Biochemist: The target is a protein phosphatase from Haloferax, or possibly one domain of it: MDEILSGLYVGTSQDAGNQSLLQTHDIDTIVSLTYADPDGTVPQNTELRSIPMMDGPRNDSDEFDRAVTAVFESVRENNRALVHCSASASRSVAVTAVVVALVEECDIERAFQMVSDSRAVANPHDALRRRAQSSWSERKR

The starting design is an 86-residue minibinder: MSEEEKIREVMIKIFKAGGYSDKEIKEFVKLALKYVPKEKLEIAVLAYEDYSKLKDPKERKEKYKDLSAMLKRLIKEYKEEYEKNQ

A model of the two together, with the target as the first chain:
């Protein structure tokens, strides 16, 4: 899993089920974007926030915005958070980009670049990139 | 093929990718058709078709598995809603 901002990580379902990895990085909260549970066991002292959404054009705006809010609040509270989807190339990248734009007070294009600089596999579906742009624009107002 | 026949066929493929037995799949498909609104099942069919275009077999399998979990959640939610109204 890759650190995007201090205490904010993006990873896979396998990372989210890896107790040793979560403990090593002191992850307090997991924001899960998959319908399936993480691959493995989540520590009992780690909060699991399940906000499933689809990759691609069938993504739901309300679930996307709920995921952004959950991650943003975790960062603002200084909780250490992992945002995950399956391979974490698309859904988690798009959600995290909005959070980065809000935290760093930069535009969404810069935020996507920051996520991609830290996560080489980042390849968000165009529909999720557009969703992130809409979510950020509404929140900036 | 009728719309219902296509939905049934695709759901069988989705649940098979989720690792369920033929007996389990038959029951889940029956429950989905009984309780889940058709428009929700049609979204699952469209997502299956989108994911089928993925070139990486491992990614494709993971997406299908996640879609099977989505269908299971929908069955549970709508069946529970029906039972509340009994």

Where do they meet?

Structural biologist: Mostly on target loops, which supply T34 to D37, P52, M54, D55, P57, R58, S86, A87, S90 and H125. A strand adds S50 and a helix adds R91. The binder faces them with helices 3 and 4. All the structures and effects we discuss are a model's predictions, plausible but untested by experiment.

Biochemist: What does A47M do in the binder's helix 3?

Structural biologist: It is expected to reduce affinity. Alanine only grazes target M54 and R58, while methionine rests against M54, so the contacts don't explain the loss. A47 stays.

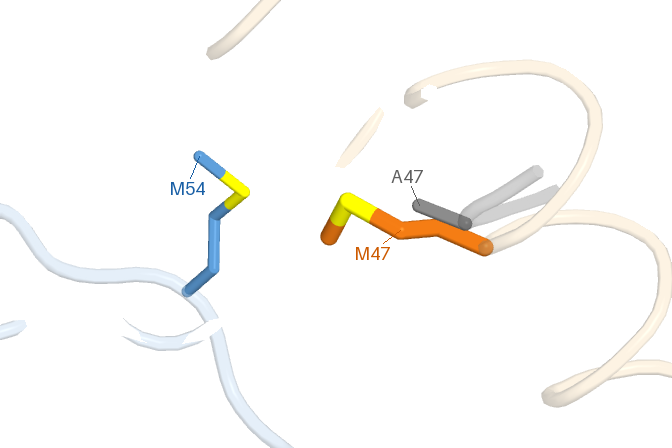
A47M beside target M54, with the old side chain gray, the new one orange and target residues blue. In every panel, a dashed line is a polar contact in that particular model; the description keeps to bonds found in a majority of the models.

Biochemist: And M70Q, in helix 4?

Structural biologist: The predicted effect is strongly negative. Methionine lies against target Y35 and M54, and with glutamine the binder has no reliable placement. A polar amide probably suits that greasy patch poorly.

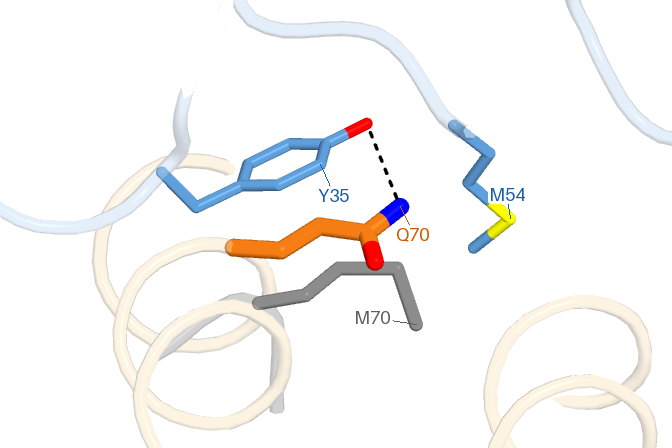
M70Q with target Y35 and M54.

Biochemist: What about Y51R, in helix 3?

Structural biologist: It is expected to reduce affinity sharply. Tyrosine only brushes target M54 and D55, yet arginine leaves the docking uncertain. Perhaps the ring also supports the binder's own fold.

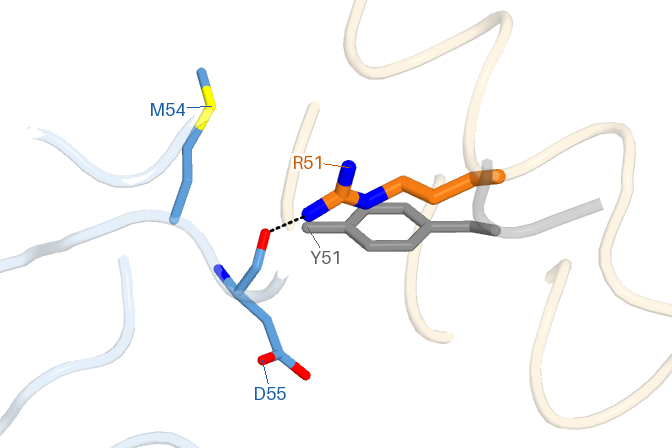
Y51R with target M54 and D55.

Biochemist: How does D66E fare in helix 4?

Structural biologist: The predicted effect is positive, and this becomes the working design. Aspartate touches target T34 and Y35, hydrogen-bonds to the Y35 and A36 backbone, and forms a salt bridge with R91. Glutamate keeps only the bridge, while binder R73 trades its bond to the Y35 backbone for contact with target P52. The longer acid may reach R91 more comfortably.

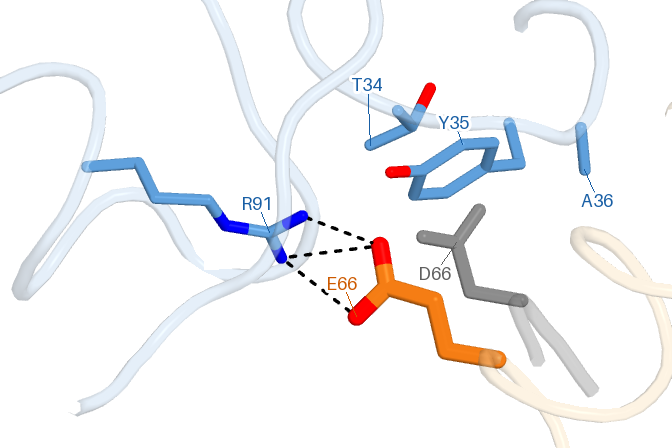
D66E with target T34, Y35, A36 and R91.

Biochemist: Suppose we add L46W/M70E, one swap on each helix?

Structural biologist: The predicted effect is strongly negative. L46 leans on target R58, and M70 on target Y35 and M54, but the variant yields no convincing complex. A charge at 70 could repeat glutamine's problem, though the bulky tryptophan may contribute.

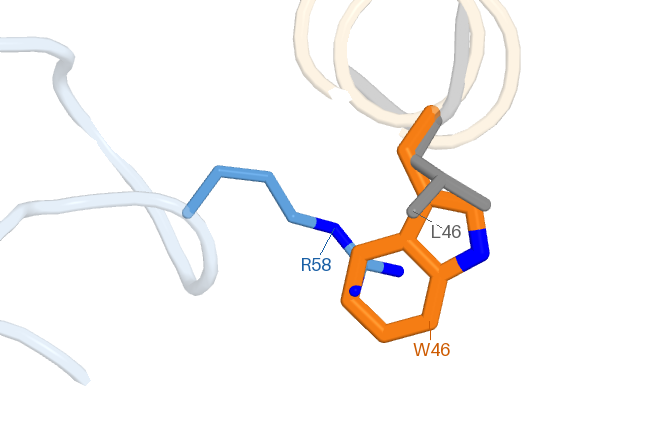
L46W near target R58, with the variant overlaid on the earlier pose.

Biochemist: What happens with D50G, in helix 3?

Structural biologist: It is expected to reduce affinity greatly. Aspartate forms a salt bridge with target R58, and with glycine no dependable arrangement emerges. Glycine removes the charge and may loosen the helix too.

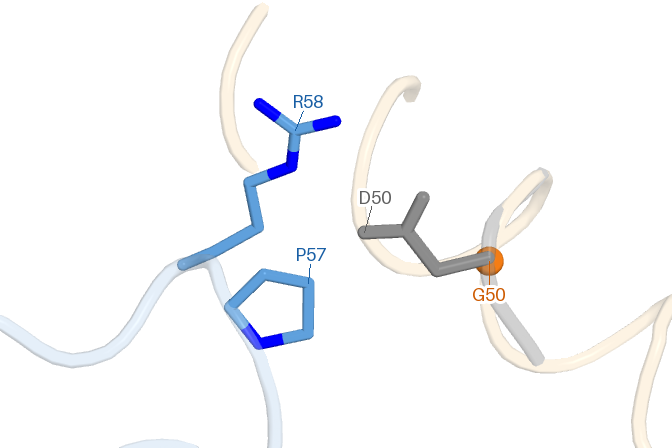
D50G overlaid on the earlier pose, near target P57 and R58.

Biochemist: And L46V/D50N?

Structural biologist: Again the predicted effect is strongly negative. Both original residues engage target R58, and the variant cannot be placed with confidence. Valine is shorter and asparagine is neutral, so either could weaken that hold.

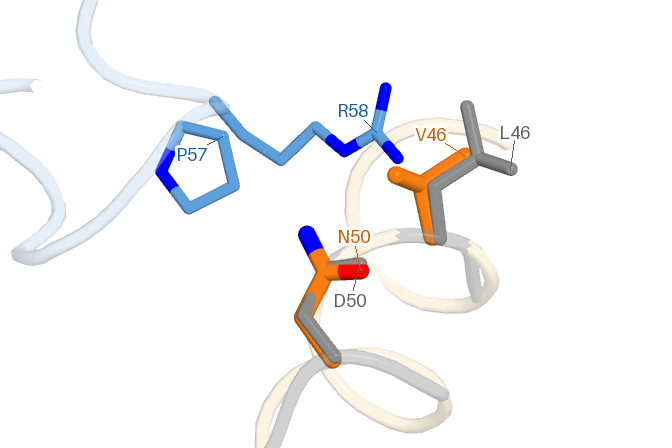
L46V/D50N overlaid on the earlier pose, near target P57 and R58.

Biochemist: What does R73L do in helix 4?

Structural biologist: Predicted affinity is about unchanged, so R73 stays. Arginine hydrogen-bonds to target S50 and touches P52. Leucine merely skims target Y35 and P52, while binder E66 gains contact with Y35. The S50 bond seems dispensable.

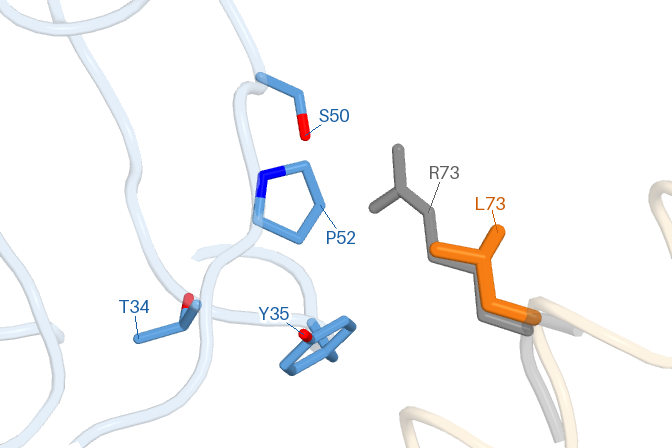
R73L with target T34, Y35, S50 and P52.

Biochemist: How about D50S/R73Y?

Structural biologist: That variant is expected to reduce affinity. Tyrosine settles against target Y35 and P52, but serine gives up the bridge to target R58. Binder Y51 also loses a backbone hydrogen bond to target D55, and binder K63 loses its packing there. Given D50G, I suspect the missing acid, although these swaps aren't separated.

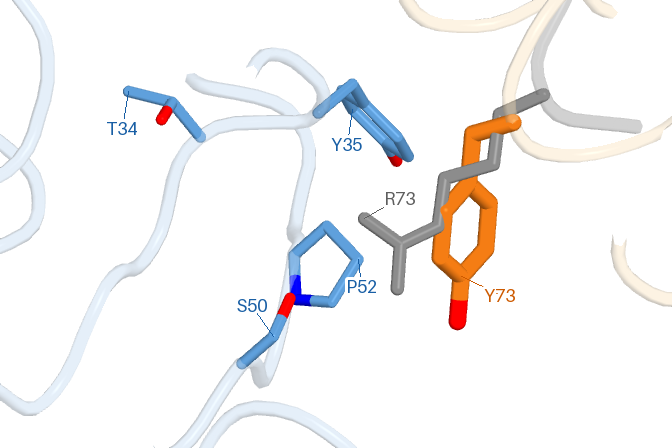
R73Y with target T34, Y35, S50 and P52.

Biochemist: And E66W?

Structural biologist: The predicted effect is negative, and large. Glutamate pairs with target R91, whereas tryptophan leaves the binding mode unresolved. Its big neutral ring cannot form a salt bridge and may crowd the site.

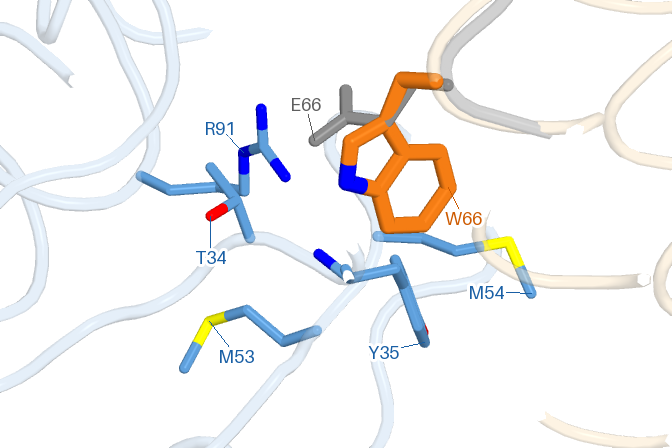
E66W overlaid on the earlier pose, near target T34, Y35, M53, M54 and R91.

Biochemist: What about K63N, in helix 4?

Structural biologist: It is expected to enhance affinity, and joins D66E in the working design. Lysine bridges to target D55 but also sits near the positive target R91. Asparagine hardly reaches D55. Meanwhile binder E62 gains a hydrogen bond to target S86, and binder E66 meets target T34. Relieving the repulsion may outweigh losing the bridge, even though binder E59 now lies near the similarly charged D55.

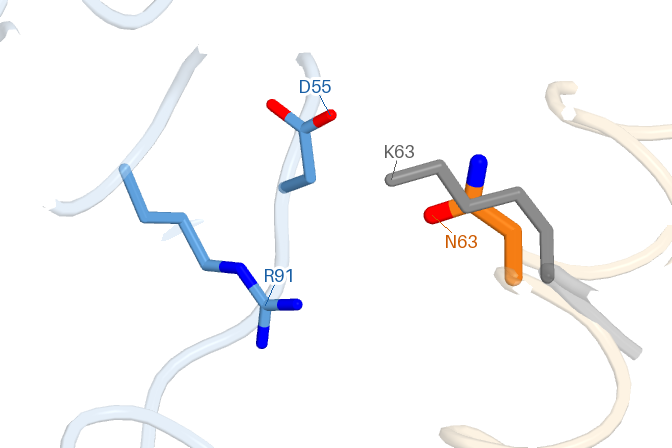
K63N with target D55 and R91.

Biochemist: What does E59Y do, a turn earlier?

Structural biologist: Its predicted effect is positive, so it is carried forward too. Tyrosine lies against target D55 and hydrogen-bonds to it, although binder E62 loses its bond to target S86. Replacing a repelling acid with a neutral donor plausibly explains the gain.

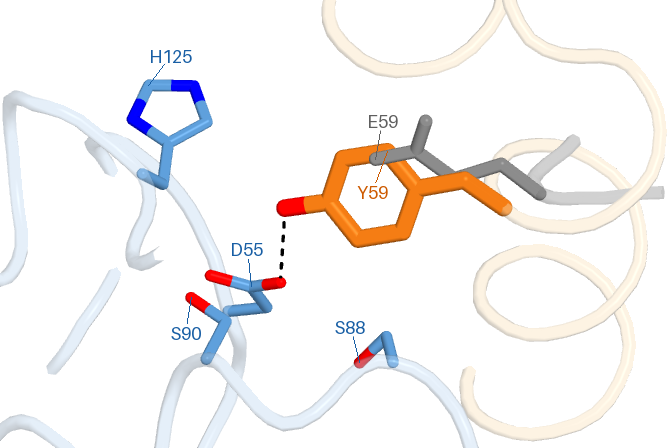
E59Y with target D55, S88, S90 and H125.

Biochemist: And K58F/A69I, both in helix 4?

Structural biologist: The pair is expected to reduce affinity. Phenylalanine reaches target A87, where lysine has no lasting partner, and isoleucine covers target Y35 and A36 as alanine does. However, binder Y59 and E66 lose packing against target D55 and R91 respectively, and binder R73 loses its bond to target S50. The added bulk may shift the helix.

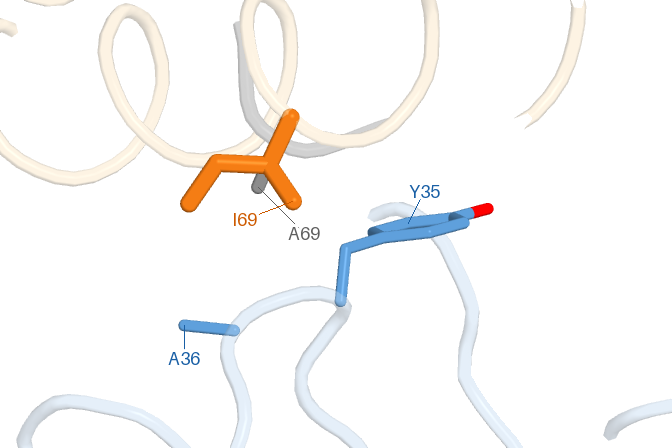
A69I with target Y35 and A36.

Biochemist: What if the acids trade places, D50E/E66D?

Structural biologist: The predicted effect is negative. Both salt bridges survive. E50 adds packing against target R58, while D66 packs against target Y35 in place of R91. This fits the earlier preference for glutamate at 66, but either swap could be responsible.

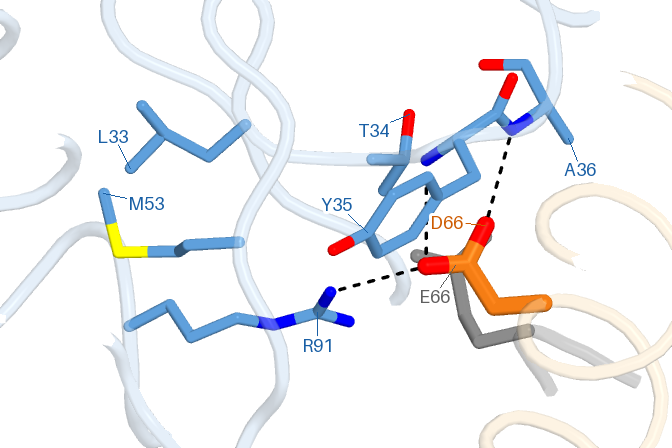
E66D with target L33, T34, Y35, A36, M53 and R91.

Biochemist: And D50E/K58R?

Structural biologist: This too is expected to reduce affinity. E50 keeps the bridge to target R58 but loses aspartate's contact with target P57. Binder position 58 finds no stable partner either way. Both variants with D50E fall behind, hinting that the shorter acid fits better.

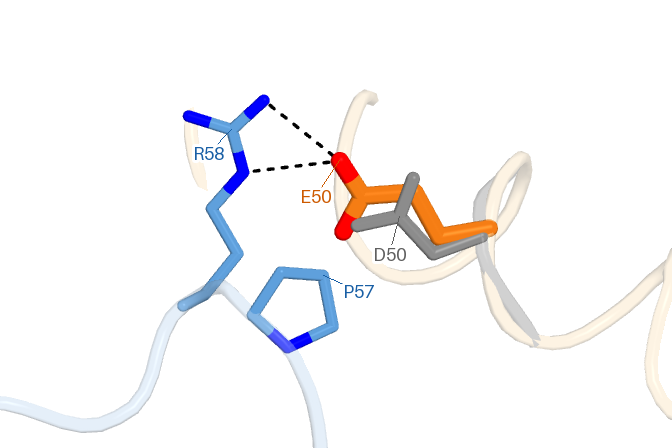
D50E with target P57 and R58.

Biochemist: How does E62L/A69L fare in helix 4?

Structural biologist: Its predicted effect is negative. E62 rests on target A87, whereas L62 only grazes S86 and A87. L69 retains contact with target Y35 and A36. Binder E66 exchanges a hydrogen bond to target A36 for one to T34, and binder R73 releases target S50. Neither swap can be blamed alone.

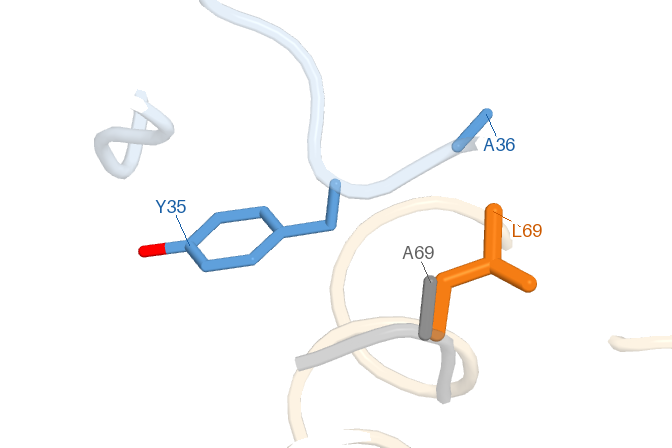
A69L with target Y35 and A36.

Biochemist: What about A69F by itself?

Structural biologist: The predicted effect is roughly neutral, so it isn't kept. Phenylalanine sits on target Y35 and A36 like alanine, while binder R73 loses its bond to target S50. There is evidently room for a ring.

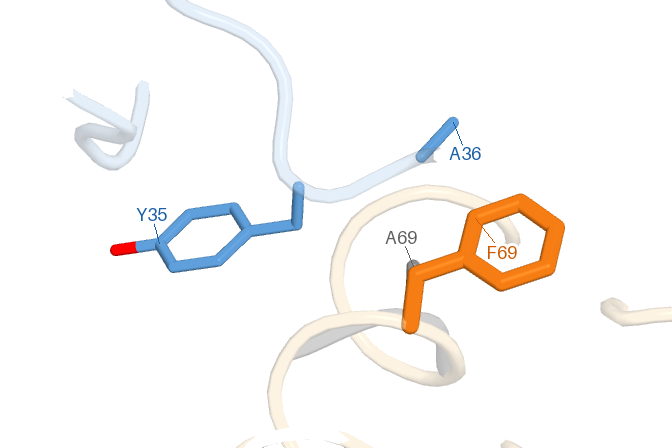
A69F with target Y35 and A36.

Biochemist: And K61L, on the same helix?

Structural biologist: Expected affinity stays about level. Neither residue makes sustained contact with the target, which probably explains it. K61 remains.

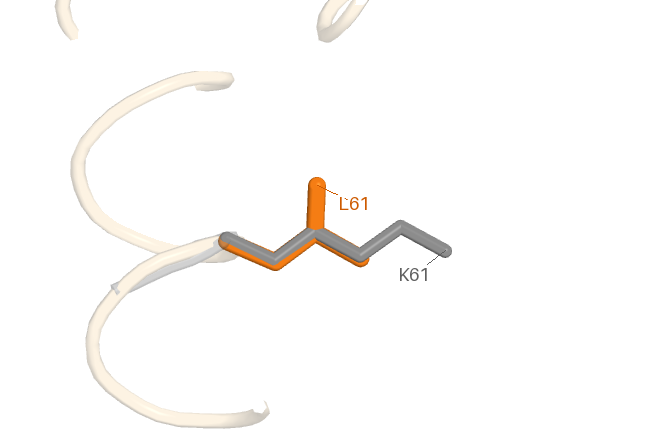
K61L, with no target residue close enough to draw.

Biochemist: What does I43L/A69Y do?

Structural biologist: It is expected to enhance affinity, and both swaps enter the working design. In helix 3, leucine nestles against target M54 and R58, which isoleucine by now scarcely reaches. Y69 keeps alanine's partners, target Y35 and A36. Binder E62, E66 and R73 gain hydrogen bonds to target S86, T34 and the A36 backbone respectively, while E66 loses its own to A36. The pair may seat the binder better, but I can't divide the credit.

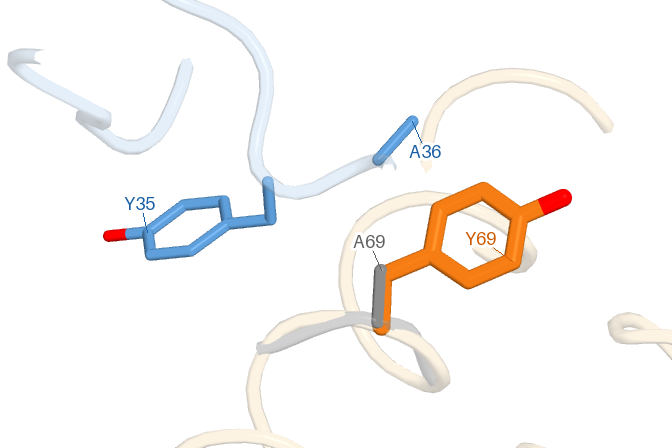
A69Y with target Y35 and A36.

Biochemist: Which design comes out best overall?

Structural biologist: The one carrying I43L/E59Y/K63N/D66E/A69Y. Its interface is confidently modelled, and together the swaps are expected to enhance affinity greatly over the start: MSEEEKIREVMIKIFKAGGYSDKEIKEFVKLALKYVPKEKLELAVLAYEDYSKLKDPKYRKENYKELSYMLKRLIKEYKEEYEKNQ

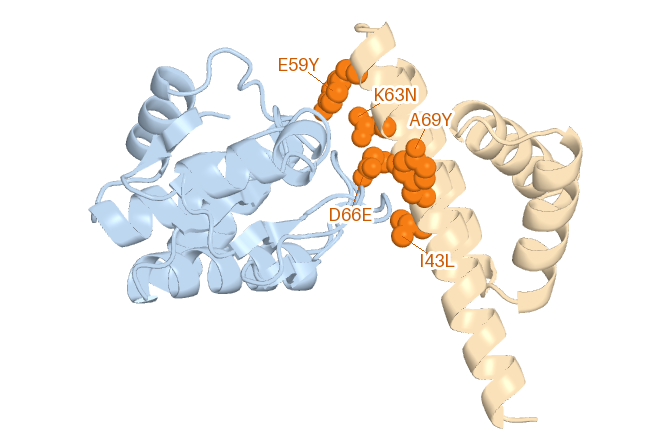
The final complex, with the target pale blue, the binder pale orange and side chains changed from the start as orange spheres.

Biochemist: So what does this target want from a binder?

Structural biologist: The predictions favor an acid for each of two target arginines: aspartate at binder position 50 for R58, and glutamate at 66 for R91. They also favor hydrophobic packing, with binder M70 on target Y35 and M54, binder L43 on M54 and R58, and binder L46 alongside R58. Near target D55, they favor neutral polar side chains, namely binder Y51, Y59 and N63. Binder E62 adds hydrogen bonds at target S86 and A87, while position 69 accepts an aromatic ring and 73 tolerates leucine.

They disfavor removing the acid at 50 or 66, making 70 polar, or putting methionine at 47 or arginine at 51. They also argue against leaving like charges beside target D55 or R91, even when the same residue makes a salt bridge elsewhere.